# Tuning an antibody Fv against a PqqD family protein

The target is an HPr-rel-A system PqqD family protein from the Terrabacteria group: MSLFQLVEHAVFDTTDGDGVLLDGLSGYYFHLNPVATRMLEAALCYPTLDEVVARLHDAIEADDATLRDGVSLLQAQLRVHHLLVNEKGTAIS

The starting antibody Fv is: VH: QVQLQQSGAELVRPGTSVKVSCKASGYNFTDHSTQWIKQRPGQGLEWIGVIFAKFDLIDYNANFKGKATLTADKSSSIVYMQLSSLTSDDSAVYFCARLSYRLGPALEYWGQGTTLTVSS VL: DVVMTQTPLSLPVSLGDQASISCSSSQSLLDSDGNNYLHWYLQKPGQSPKLLIYKASNRFSGVPDRFSGSGSGTYFTLKISRVEAEDLGVYFCSQGLEYPVTFGGGTKLEIK

Here is the predicted structure of the unmutated complex.
Amino acid sequence: MSLFQLVEHAVFDTTDGDGVLLDGLSGYYFHLNPVATRMLEAALCYPTLDEVVARLHDAIEADDATLRDGVSLLQAQLRVHHLLVNEKGTAIS
Amino acid sequence: QVQLQQSGAELVRPGTSVKVSCKASGYNFTDHSTQWIKQRPGQGLEWIGVIFAKFDLIDYNANFKGKATLTADKSSSIVYMQLSSLTSDDSAVYFCARLSYRLGPALEYWGQGTTLTVSS
Amino acid sequence: DVVMTQTPLSLPVSLGDQASISCSSSQSLLDSDGNNYLHWYLQKPGQSPKLLIYKASNRFSGVPDRFSGSGSGTYFTLKISRVEAEDLGVYFCSQGLEYPVTFGGGTKLEIK
Repeated sequence: MSLFQLVEHAVFDTTDGDGVLLDGLSGYYFHLNPVATRMLEAALCYPTLDEVVARLHDAIEADDATLRDGVSLLQAQLRVHHLLVNEKGTAIS
Repeated sequence: QVQLQQSGAELVRPGTSVKVSCKASGYNFTDHSTQWIKQRPGQGLEWIGVIFAKFDLIDYNANFKGKATLTADKSSSIVYMQLSSLTSDDSAVYFCARLSYRLGPALEYWGQGTTLTVSS
Repeated sequence: DVVMTQTPLSLPVSLGDQASISCSSSQSLLDSDGNNYLHWYLQKPGQSPKLLIYKASNRFSGVPDRFSGSGSGTYFTLKISRVEAEDLGVYFCSQGLEYPVTFGGGTKLEIK
């Protein structure tokens, strides 16, 4: 089970490097910059924050704390827009 | 040395907008999130929102959606908070602060505060 | 949102007294890594808040050892073994576990 799980009405498309996250119910678009796109990709593939951060070090030049805070903030945004399945959250920690 | 230097006090009329700045120095501000906190006189602290410039991620407390807008100028290392449609309830001291994940994420550095007075 | 509740709201003391401030949270702040994401701040009169204790019990750099934090889960305590004049001000607890960041209502430490 991955760290993030999108609701079934969400579509994530990474055409041309930048991610687009579409809410199929509201029709709302969320553009992600290249580094945030890498974060979401890793969070959809790996089960823990530690594993996600370890993978992101291959793609993003940032220290461990920067990556953890970025992933936590991305999670909060997705929750506000109701795009994540209810789970125990990875908080800003 | 890490510093957050905020713009000066503002005296404004109801119904107008104001933009408060927070200039970061001594670190690469895009590598850290910047938080904004409101404190009304004699009252506690209320979290307004966060901006993380590296990722272009912004989030707001529900109470401040439509009231506050956060932006950043990466070239000058300045974060801005705009408050719109000002009322007397917006009169407060506003702080920017840097979150430090190493400390579990705690607000390690705070700006000096910007006093906003909305006077009819 | 995680609700943070502080007691007391006001704590009058004499210099040299021991002081104790409590903070509770509406959900556990203990994470799977074994850390409690509870922080304490001191705001002296006319100043911005400053970090005092992080992760429940760790003193931030430059904080005197008369300050100590303890607790786990949903209950936390800040103690000052011998209150000095420089310790007067408002103390806030805060959780660093999830957004939105939330704070306790504050405890004013003041002279009797």

Numbering is sequential along each chain. Binder residues carry H: (heavy) or L: (light), and target residues have no prefix.

The site includes helical residues V35, A36 and M39, a helical face from T66 to V80, and loop residues around N33, A62 and the G89 to S93 tail. Initially, CDR-H2 lays H:V50, H:F52, H:F55 and H:L57 against the helices, while the light chain meets the tail and part of the helical face.

All structures here are computed, and each change in binding reflects how a prediction model rates the interface, not a measurement. Each candidate makes one replacement in the parent sequence, the best design so far.

## 1. H:E108D

H:E108, in CDR-H3, has no consistent contact with the target. Shortening it to aspartate is predicted to weaken binding greatly, and no reliable complex emerges. Direct contacts do not explain this, though glutamate may help support the loop's shape.

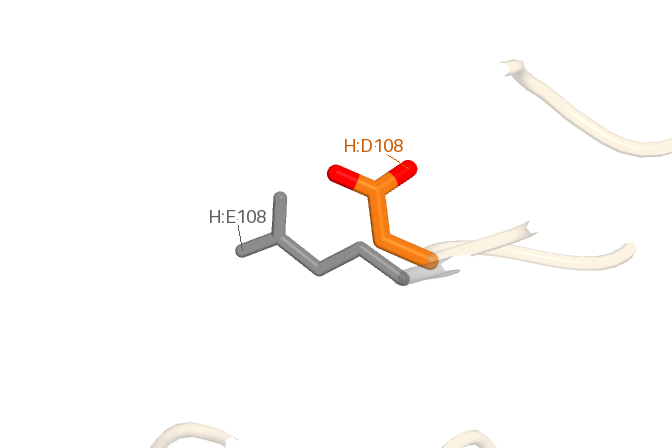
H:E108D, with the old side chain gray and the new one orange; target residues, blue in other close-ups, are too distant to appear. Each close-up shows one of several predicted models, with close polar atoms joined by dashes; some don't hold up in repeat predictions, and the text doesn't count them.

## 2. H:K54L

In CDR-H2, H:K54 makes a backbone hydrogen bond to N33. With leucine here the modelled interface improves, and this candidate becomes the parent sequence.

The backbone bond survives, leucine rests against V35, and nearby H:D56 gains packing against N33. A nonpolar side chain probably suits the neighboring valine better than charged lysine does.

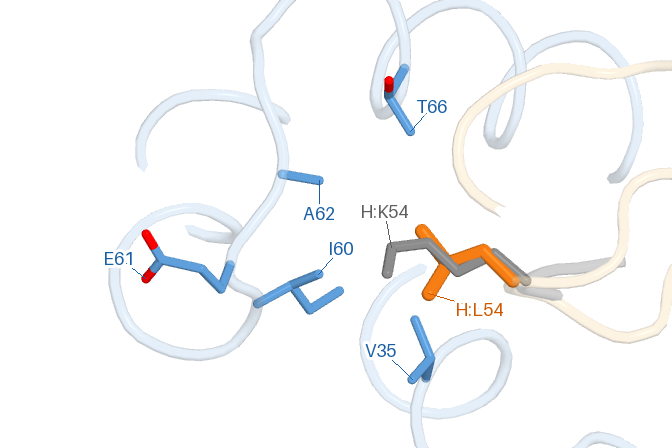
H:K54L with target residues V35, I60, E61, A62 and T66.

## 3. H:S33R

H:S33, in CDR-H1, hydrogen-bonds to D69. The arginine candidate ranks higher, so the replacement is carried forward.

Arginine forms a salt bridge with D69 and lies against both D69 and L73, while L:Y37 gains contact with A91. The likely advantage is that arginine offers a positive tip for the carboxylate and a long stem for packing.

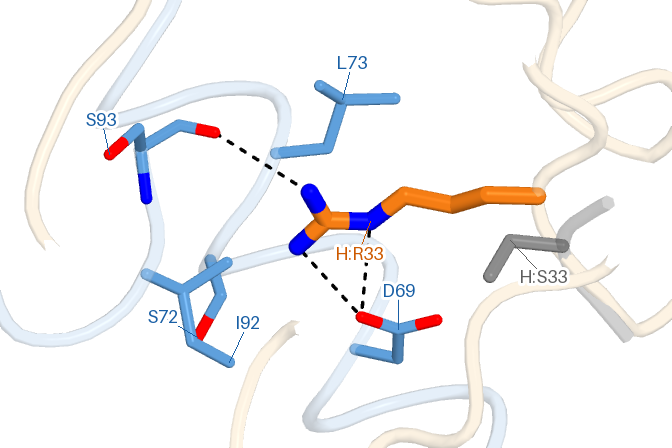
H:S33R with target residues D69, S72, L73, I92 and S93.

## 4. L:E98T

L:E98, in CDR-L3, forms a salt bridge with R79 in the starting design but has no stable partner in the current parent sequence. Replacing it with threonine leaves predicted binding about the same, and glutamate stays. Threonine only grazes I92, suggesting that neither side chain contributes much here.

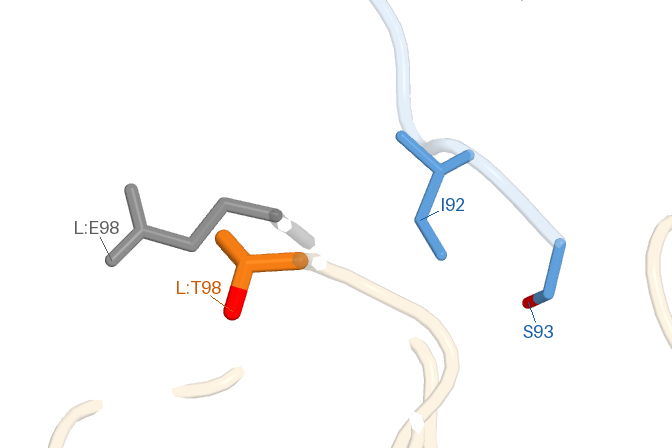
L:E98T beside target residues I92 and S93.

## 5. H:D59Q

This candidate puts glutamine in place of H:D59, a CDR-H2 residue resting against Q77. It ranks about level with the parent sequence and is not kept.

Glutamine hydrogen-bonds to Q77, while L:L97 loses contact with A91. These changes may offset each other, or the new bond may merely replace one to water.

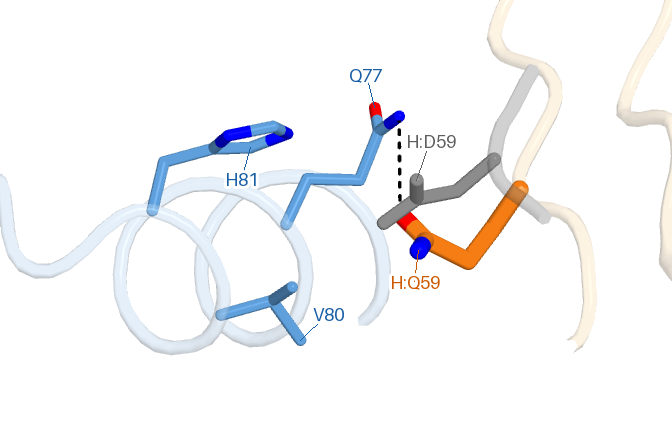
H:D59Q with target residues Q77, V80 and H81.

## 6. H:F52P

The ring of H:F52, in CDR-H2, covers T66, D69, G70 and L73. Proline makes a far poorer predicted binder, with no dependable placement on the target.

Glycine's lack of a side chain leaves room on a helix for a flat ring. Proline probably fails to fill that space over G70, and its constrained backbone may also distort the binder's loop.

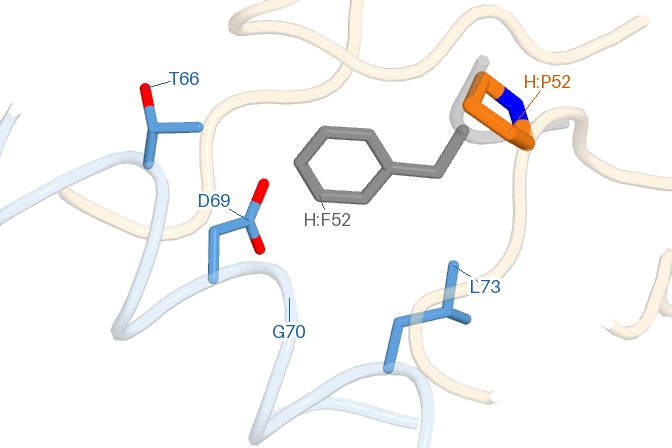
H:F52P laid onto the parent sequence's pose, with target residues T66, D69, G70 and L73.

## 7. L:S32N

L:S32, in CDR-L1, just brushes K88. Asparagine performs about equally in silico, so serine remains.

The new side chain skims K88 and G89. Elsewhere, H:Y101 gains contact with S93 and L:L97 a backbone hydrogen bond with I92, a reminder that added contacts need not lift a candidate's rank.

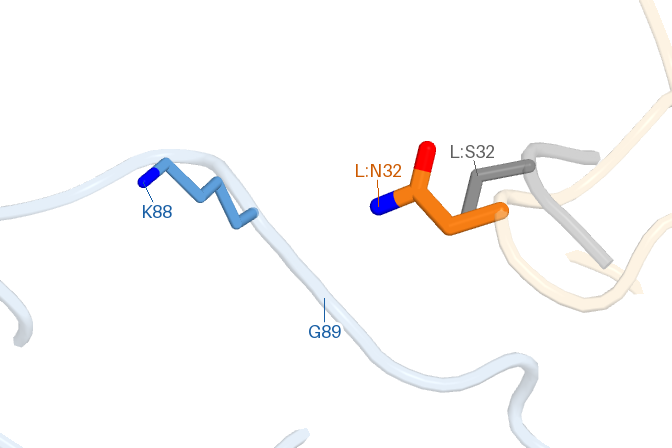
L:S32N near target residues K88 and G89.

## 8. H:F55Q

H:F55, in CDR-H2, nestles against V35, A36, M39 and G70 and makes a backbone hydrogen bond to N33. When glutamine replaces it, the modelled interface deteriorates sharply.

The complex is too uncertain for new contacts to be read. A flexible polar amide is presumably a poor substitute for an aromatic ring on this hydrophobic patch.

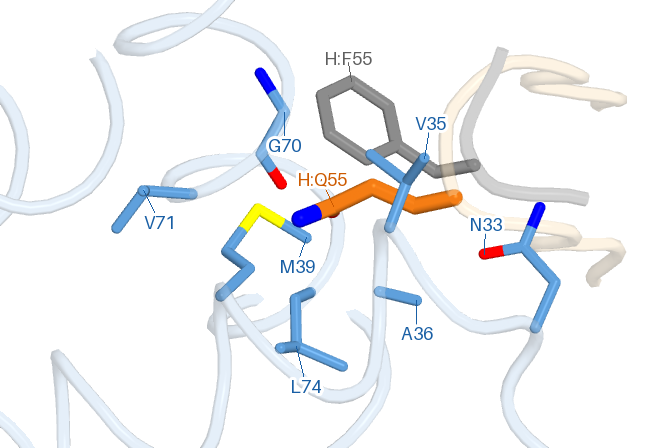
H:F55Q laid onto the parent sequence's pose, with target residues including N33, V35, A36, M39 and G70.

## 9. H:Y101E

In CDR-H3, H:Y101 lies against R68 and D69. The glutamate candidate ranks lower and is set aside.

Glutamate touches A65 and D69, bringing negative charge close to the target's aspartate. Repulsion and the loss of tyrosine's packing plausibly outweigh the backbone hydrogen bond gained between L:L97 and I92.

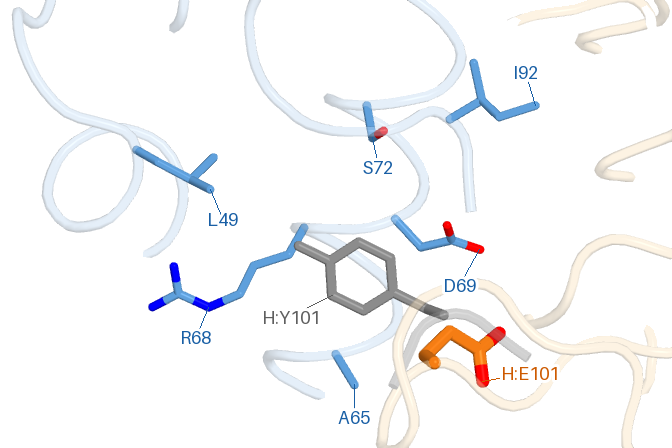
H:Y101E with target residues including A65, R68, D69 and S72.

## 10. H:D56R

H:D56, in CDR-H2, sits against N33 and hydrogen-bonds to it. Arginine here underperforms by a wide margin in silico, giving no trustworthy bound arrangement.

A short hydrogen-bond acceptor seems suited to the amide of N33. Arginine changes length, charge and bonding character together, so the cause cannot be narrowed to one of them.

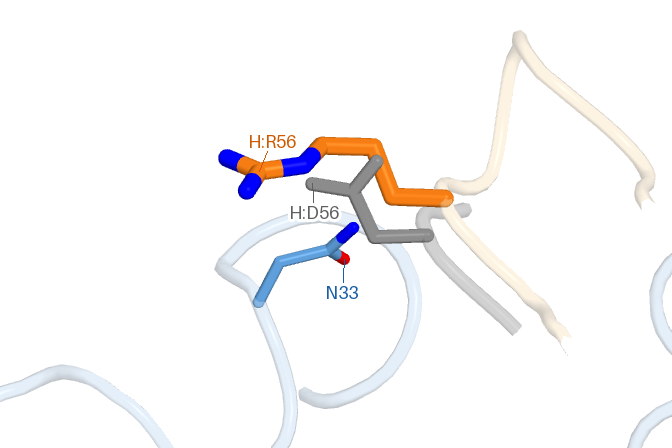
H:D56R beside target residue N33.

## 11. L:S32T

Threonine now replaces L:S32, the CDR-L1 serine that lightly touches K88. Predicted binding is essentially unchanged, and the parent sequence stands.

Threonine brushes G89, and H:P105 picks up contact with A91. Since serine, asparagine and threonine fare alike, this position appears peripheral.

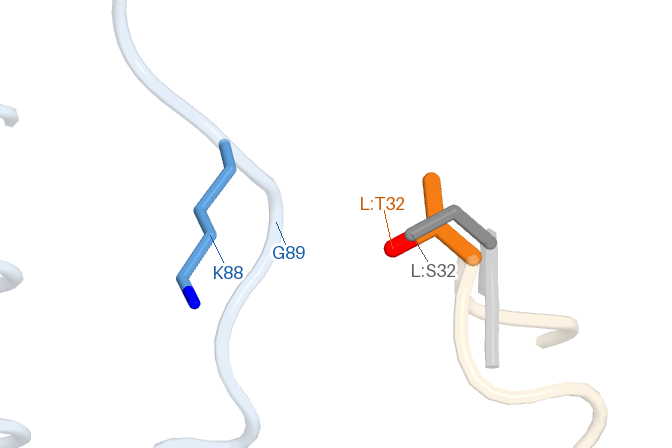
L:S32T near target residues K88 and G89.

## 12. L:D31A

L:D31, also in CDR-L1, hydrogen-bonds to the backbone of A91. Trimming it to alanine leaves the ranking about where it is, and the replacement is not adopted.

Alanine keeps only a faint contact with A91, while H:R33 gains hydrogen bonds to S72 and the D69 backbone. The lost bond may be worth little, or these gains may compensate.

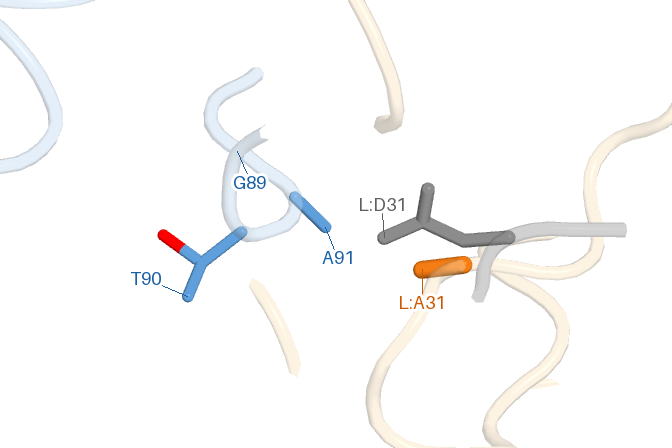
L:D31A with target residues G89, T90 and A91.

## 13. H:L57Y

H:L57, in CDR-H2, meets the target leucines L73 and L74. Enlarging it to tyrosine is predicted to weaken binding, so leucine stays.

Tyrosine keeps L73 but trades L74 for Q77. H:F52 loses its packing with T66 and G70, as does H:R33 with D69. The bulkier ring may push these neighbors away from the helix, a cost that light-chain gains at T90 and I92 apparently do not repay.

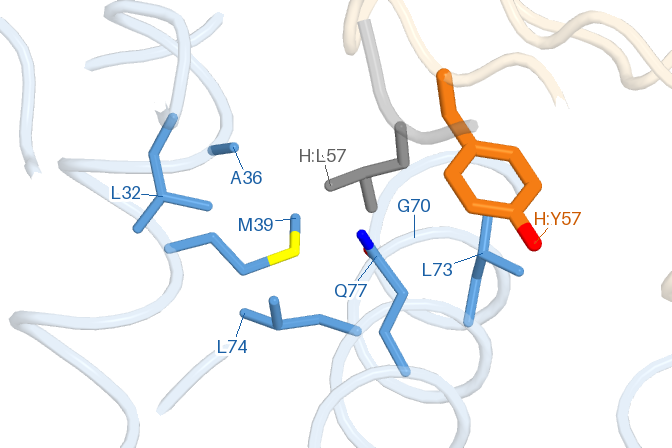
H:L57Y with target residues including G70, L73, L74 and Q77.

## 14. H:D59L

H:D59, still resting against Q77, is replaced with leucine. The result is a better predicted binder and becomes the parent sequence.

Leucine settles against L73, A76 and V80. L:Y99 shifts its packing from L73 to V80, and H:R33 gains a hydrogen bond to the D69 backbone. Glutamine also removes the charge here without benefit, so covering this nonpolar stripe of the helix is the likelier explanation.

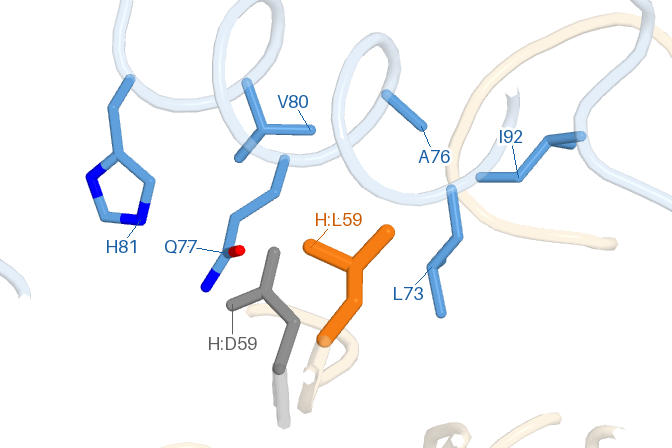
H:D59L with target residues including L73, A76, Q77 and V80.

## 15. H:Y101F

In the new parent sequence, H:Y101 of CDR-H3 has no persistent target contact. Phenylalanine removes only its hydroxyl, and the candidate underperforms in silico and is dropped.

The ring now touches R68, D69, S72 and S93, and L:Y99 gains A76. However, L:G96 loses its backbone hydrogen bonds with I92 and S93, and L:Y37 loses A91. The more hydrophobic ring may tuck inward at the expense of the light chain's hold on the tail.

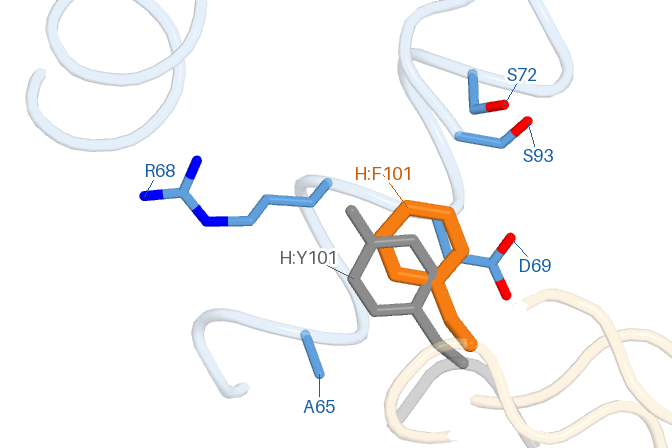
H:Y101F with target residues A65, R68, D69, S72 and S93.

## The resulting design

The best design is candidate 14, which combines H:S33R, H:K54L and H:D59L. It ranks far higher than the start, and its interface is predicted with confidence.

Its sequence is: VH: QVQLQQSGAELVRPGTSVKVSCKASGYNFTDHRTQWIKQRPGQGLEWIGVIFALFDLILYNANFKGKATLTADKSSSIVYMQLSSLTSDDSAVYFCARLSYRLGPALEYWGQGTTLTVSS VL: DVVMTQTPLSLPVSLGDQASISCSSSQSLLDSDGNNYLHWYLQKPGQSPKLLIYKASNRFSGVPDRFSGSGSGTYFTLKISRVEAEDLGVYFCSQGLEYPVTFGGGTKLEIK

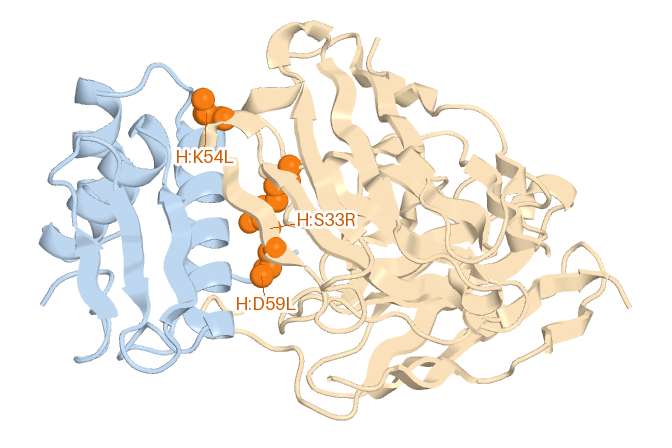
The whole final complex, with the target pale blue, the binder pale orange and side chains that differ from the start as orange spheres.

## What this target wants from a binder

The predictions favor a largely hydrophobic CDR-H2 spread across the helices. That means aromatic rings at H:52, over G70 and L73, and at H:55, against V35, A36 and M39. Leucine suits H:54 by V35, H:57 by L73 and L74, and H:59 by L73, A76 and V80.

Around this core, they favor matched polar partners: arginine at H:33 for D69, aspartate at H:56 for N33, and backbone pairing between CDR-L3 and the target's tail. L:31, L:32 and L:98 tolerate the replacements tried but gain nothing from them.

The predictions argue against removing either CDR-H2 phenylalanine, enlarging H:L57 to tyrosine, putting arginine at H:56 or bringing negative charge near D69. They also favor keeping H:Y101 and H:E108, where even conservative replacements are costly despite the lack of steady target contacts.